An antibody Fv against a HicB family antitoxin

A lysine sits on a strand of our target, its long side chain offering both a hydrocarbon stem and a positive tip. To one side lies an acidic loop, and to the other a helix with a hydrophobic face. The protein is a type II toxin-antitoxin system HicB family antitoxin from a Chloroflexota bacterium, possibly just one domain of it.

Here is the target: MNPQHYSMLIQWDDEDNIYIVSIPELKLKTHGKTYDEAVKNALEVIELWLEVATSDGRPIPPPQKYVA

And here is the starting Fv: VH: EVQLVQSGAEVKKPGSSVKVSCKASGGSFSNYHINWVRQAPGQGLEWMGGIDPFFGTTNYAQKFQGRVTITADESTSTAYMELSSLRSEDTAVYFCARGGPNGIFGLDIWGQGTMVTVSS VL: QSVLTQPPSASGTPGLRVTISCSGSSSNIGRYLVNWYQHLPGTAPKLLIHSNLSRPSGVPDRFSGSKSGTSASLAISGLQSEDEADYYCAAWFITSFSWVFGGGTKLTVL

Every structure and binding outcome here is a computed prediction, with no affinity measurement behind it. Numbering runs sequentially along each chain. We compare each candidate with the parent sequence, meaning the best design so far.

We begin with heavy G27N, heavy F54H and light F97W. The glycine grazes target E15 and D16, heavy F54 rests on target S22 and K29, our lysine, and light F97 lies against target L28. Predicted binding is far weaker, and the parent stays. The candidate has no reliable pose, so we cannot trace the damage to any one mutation.

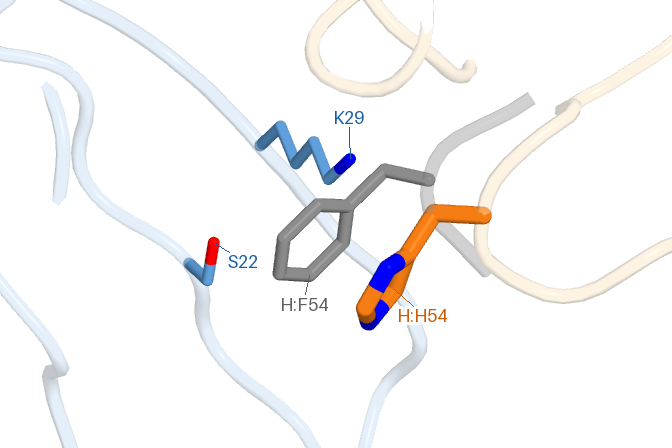
Heavy F54H beside target S22 and K29, with the old side chain gray, the new one orange and target residues blue, as in all the close-ups. Here and below, any dashes link polar atoms that lie close in one sampled model; the text counts only contacts that most of the models share.

Heavy N102S shortens a CDR-H3 residue that hydrogen bonds to target T30 and the backbone of K29. Predicted affinity rises, and we carry the serine forward. It bonds to K29 backbone to backbone, although heavy S28 and S30 lose hydrogen bonds elsewhere. A smaller side chain may let the loop settle against the strand.

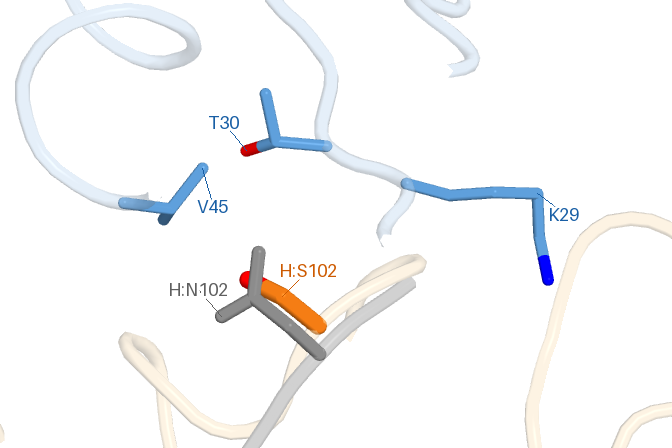
Heavy N102S with target K29, T30 and V45.

Next, heavy F54Y adds a hydroxyl to the ring on target S22 and K29, while light L53S changes a residue with no lasting target contact. The modelled interface improves, and both mutations join the parent. The tyrosine still lies along K29, and the serine remains out of contact. Those contacts explain little, and neither mutation can claim the gain alone.

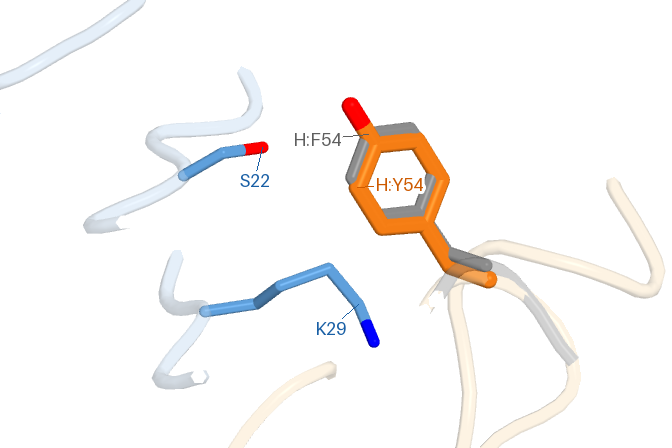
Heavy F54Y with target S22 and K29.

Now take heavy F55D, heavy F105Y and light I94Y. Heavy F55 covers target P24, K27, L28 and K29; heavy F105 leans on target H31; light I94 nestles among target L28, V45, L48, W49 and V52. The combination is predicted to be strongly deleterious and is dropped. Heavy Y105 adds hydrogen bonds to target E37 and N41, but the aspartate loses contact and light Y94 keeps only L48 and W49. Lost hydrophobic packing is the likely cost.

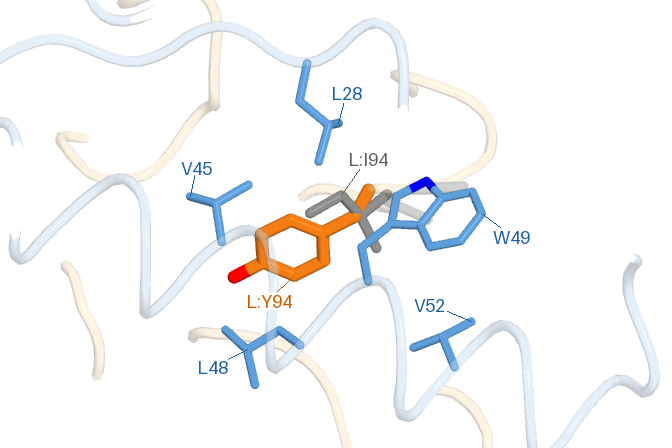
Light I94Y with target L28, V45, L48, W49 and V52.

Heavy D52N removes the charge that pairs with target K29, and its companion, heavy S102R, enlarges a residue resting on target T30. Predicted affinity falls steeply, so we keep the parent. No dependable pose emerges. A lost salt bridge or a crowded arginine could each be responsible.

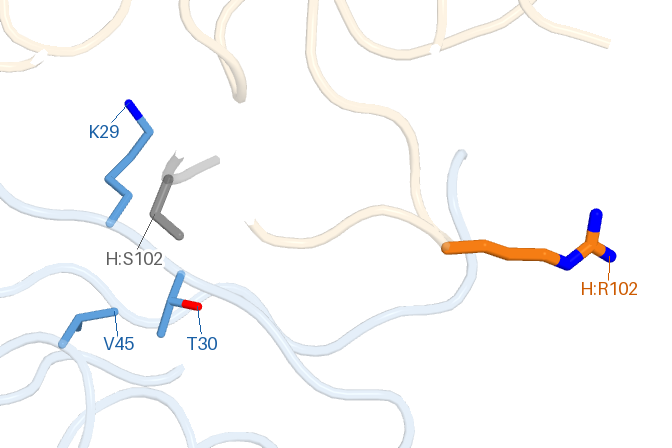
Heavy S102R, laid onto the parent's pose, with target K29, T30 and V45.

Heavy F105Y now comes by itself, at the ring touching target H31. Predicted binding is stronger, and the tyrosine is adopted. It makes the same contact with H31, so the reason is unclear. The result does suggest that the earlier triple suffered from its other mutations.

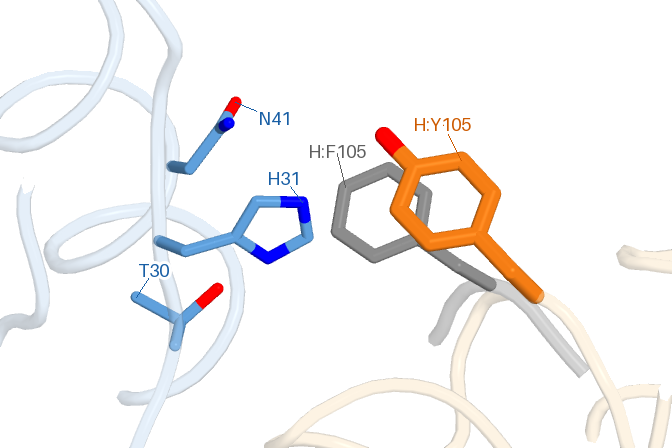
Heavy F105Y with target T30, H31 and N41.

Heavy D52G takes away the side chain that forms the salt bridge to target K29. The modelled interface deteriorates sharply, and the aspartate stays. Glycine makes no lasting contact, and although heavy N31 and P53 now reach K29, N31 lets go of target D13 and D16. The lysine appears to need a negative partner, which fits the asparagine candidate too.

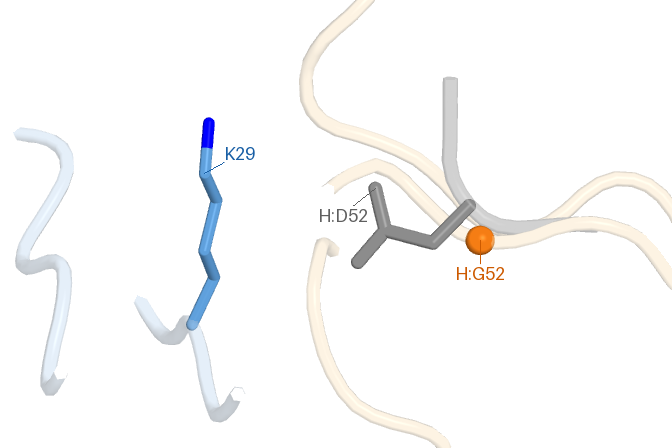
Heavy D52G with target K29.

The next candidate carries heavy H33A, heavy D108E and light N28K, all at positions without persistent target contact. Together they are predicted to be beneficial, and all three are kept. Light K28 forms a salt bridge with target D56, and heavy P101 picks up target I20. The charge pair is a plausible contributor, though the two heavy mutations could act indirectly by reshaping loops.

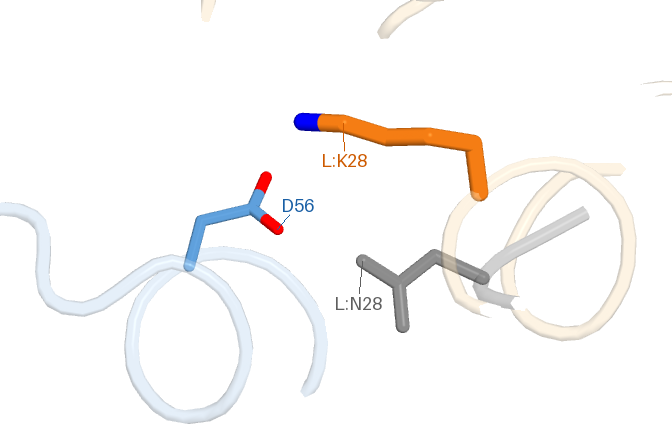
Light N28K with target D56.

Heavy G27D replaces a glycine whose backbone bonds to target E15, and light I94R replaces the isoleucine against target L28, L48, W49 and V52. Predicted binding is much weaker, and neither is retained. The aspartate only brushes E15, while the arginine holds on to L48 alone. Both look mismatched: an acid beside an acidic loop, and a charge on a hydrophobic patch.

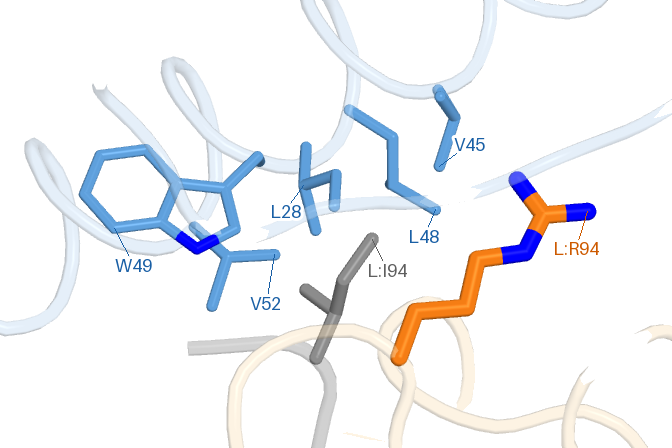
Light I94R with target L28, V45, L48, W49 and V52.

Consider heavy G100S, light Y32G and light W92Y. Of the old residues, only light Y32 engages the target, touching V52 and hydrogen bonding to D56. Predicted affinity rises, making this the parent sequence. Heavy S100 just reaches target H31, and the two new light residues make no steady contact. Heavy S102 regains its backbone bond to target K29, while light K28 loses its salt bridge and light I94 slips off V52. Perhaps the loops seat better overall, but we cannot divide the credit.

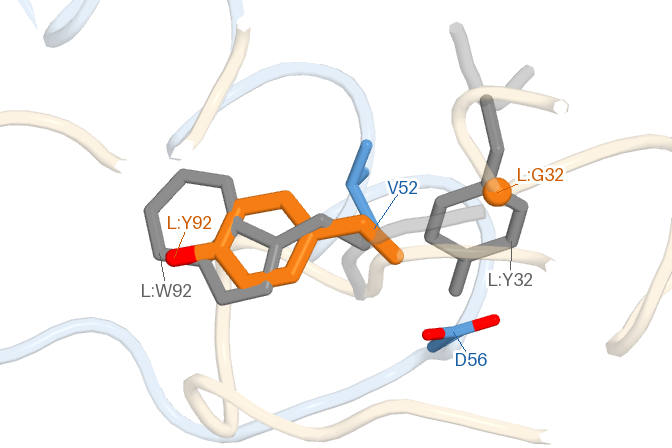
Light Y32G and light W92Y with target V52 and D56.

Heavy G27N returns alone, where the glycine skims target E15 and D16. It is predicted to be neutral, so the glycine remains. The asparagine gains a hydrogen bond to D16, which may merely replace bonds to water. The parent has changed since our first candidate, but suspicion there now shifts toward the two ring mutations.

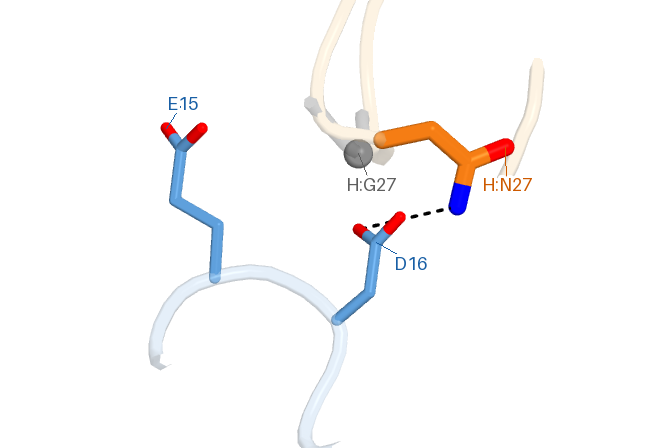
Heavy G27N with target E15 and D16.

Heavy T57S trims a methyl group from a residue resting on target K27. Predicted binding is essentially unchanged, and we stay with threonine. The serine hardly reaches K27, and heavy F55 loses touch with target L28, so these contacts seem to contribute little.

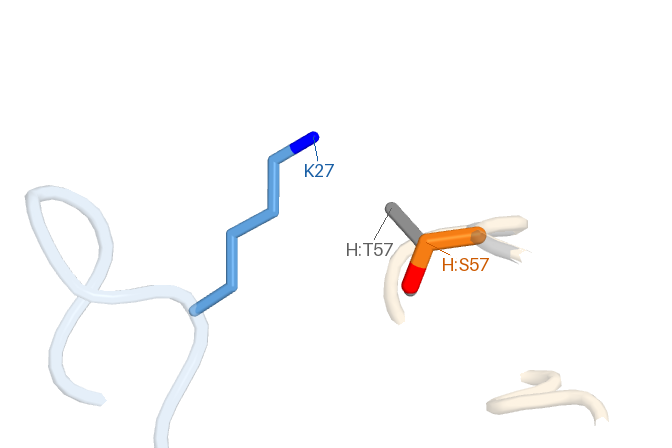
Heavy T57S with target K27.

Light R31F replaces an arginine that lies against target S55 and D56, bonding to the backbone of the first and pairing with the charge of the second. Predicted affinity drops heavily, and the arginine is retained. The ring settles on target V52 and S55 but cannot supply those polar bonds. Across the interface, heavy D52 also loses its salt bridge to target K29, suggesting that the arginine helps position the whole Fv.

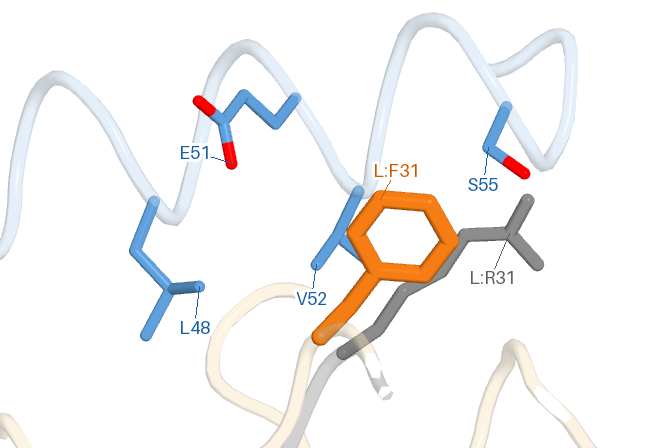
Light R31F, with the parent laid onto the new pose, beside target L48, E51, V52 and S55.

Heavy Y54I alters the ring on target S22 and K29. With it comes light T95S, at a threonine that touches target W49, V52 and A53 and hydrogen bonds to R58. The modelled interface deteriorates badly, leaving the parent in place. The isoleucine scarcely meets K29, and the serine loses R58. Either loss could matter.

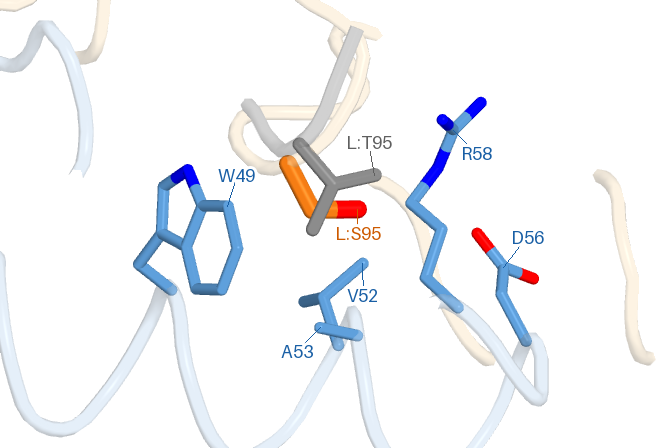
Light T95S with target W49, V52, A53, D56 and R58.

Now we combine heavy Y54F, S102R and I104V. The tyrosine lies on target S22 and K29, the serine engages K29 and T30, and the isoleucine lightly touches target V45 and L48. This set is predicted to be highly deleterious and is set aside. Phenylalanine preserves the ring's contacts, and valine grazes target H31. The arginine gives up the backbone bond and approaches the like charge of target K33, making it the leading suspect, though it is never tested alone.

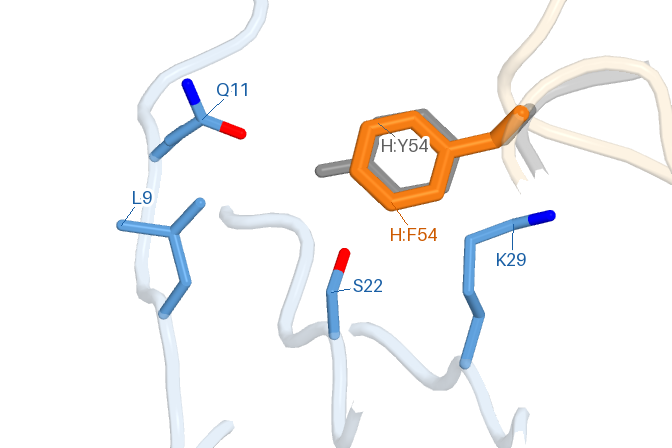
Heavy Y54F with target L9, Q11, S22 and K29.

Another candidate brings heavy S28L, heavy Y54N and light S96V. Heavy S28 hydrogen bonds to target D13, E15 and D16, heavy Y54 covers target S22 and K29, and light S96 is just within reach of target R58. Predicted binding is far weaker, and the parent stands. Leucine merely leans on E15, asparagine keeps only K29, and valine meets R58 as light T95 loses its packing there. The missing hydroxyl and ring are both plausible causes.

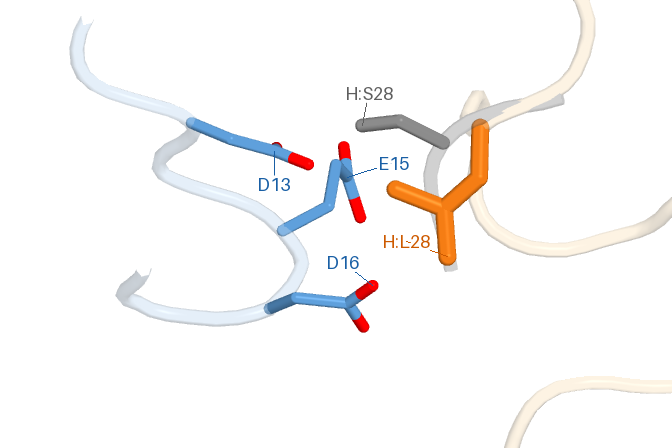
Heavy S28L with target D13, E15 and D16.

The best design overall therefore carries heavy H33A, F54Y, G100S, N102S, F105Y and D108E, with light N28K, Y32G, L53S and W92Y. Its predicted binding is far stronger than the starting Fv's, and its interface is modelled with confidence.

Its sequence is: VH: EVQLVQSGAEVKKPGSSVKVSCKASGGSFSNYAINWVRQAPGQGLEWMGGIDPYFGTTNYAQKFQGRVTITADESTSTAYMELSSLRSEDTAVYFCARGSPSGIYGLEIWGQGTMVTVSS VL: QSVLTQPPSASGTPGLRVTISCSGSSSKIGRGLVNWYQHLPGTAPKLLIHSNSSRPSGVPDRFSGSKSGTSASLAISGLQSEDEADYYCAAYFITSFSWVFGGGTKLTVL

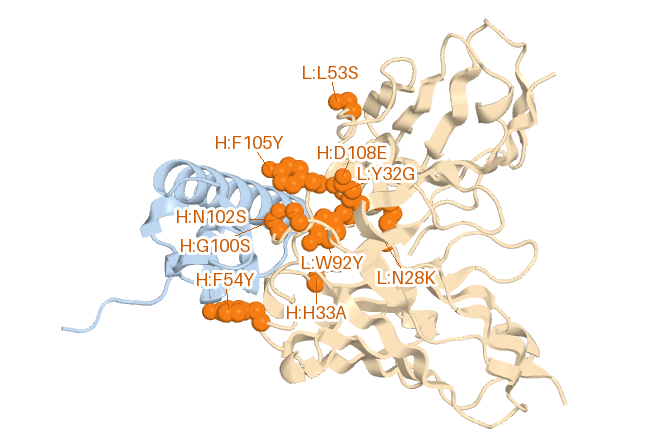
The final complex, with the target pale blue, the binder pale orange and side chains that differ from the start as orange spheres.

So what does this target want? The predictions most clearly favor two charge pairs: heavy D52 with target K29, and light R31 with target D56. Removing either charge alone is very costly in the models. Along the target's strand, they favor a small serine at heavy 102, and beside target H31, tyrosine over phenylalanine at heavy 105.

With less certainty, because these positions change only in combination, the predictions favor aromatic rings at heavy 54 and 55 around target K29, a hydrogen-bonding serine at heavy 28 for the acidic loop, and isoleucine and threonine at light 94 and 95 against the helix. They argue against arginine at heavy 102, aspartate at heavy 55, and tyrosine or arginine at light 94. Heavy 27 tolerates asparagine and heavy 57 tolerates serine, with no predicted gain from either.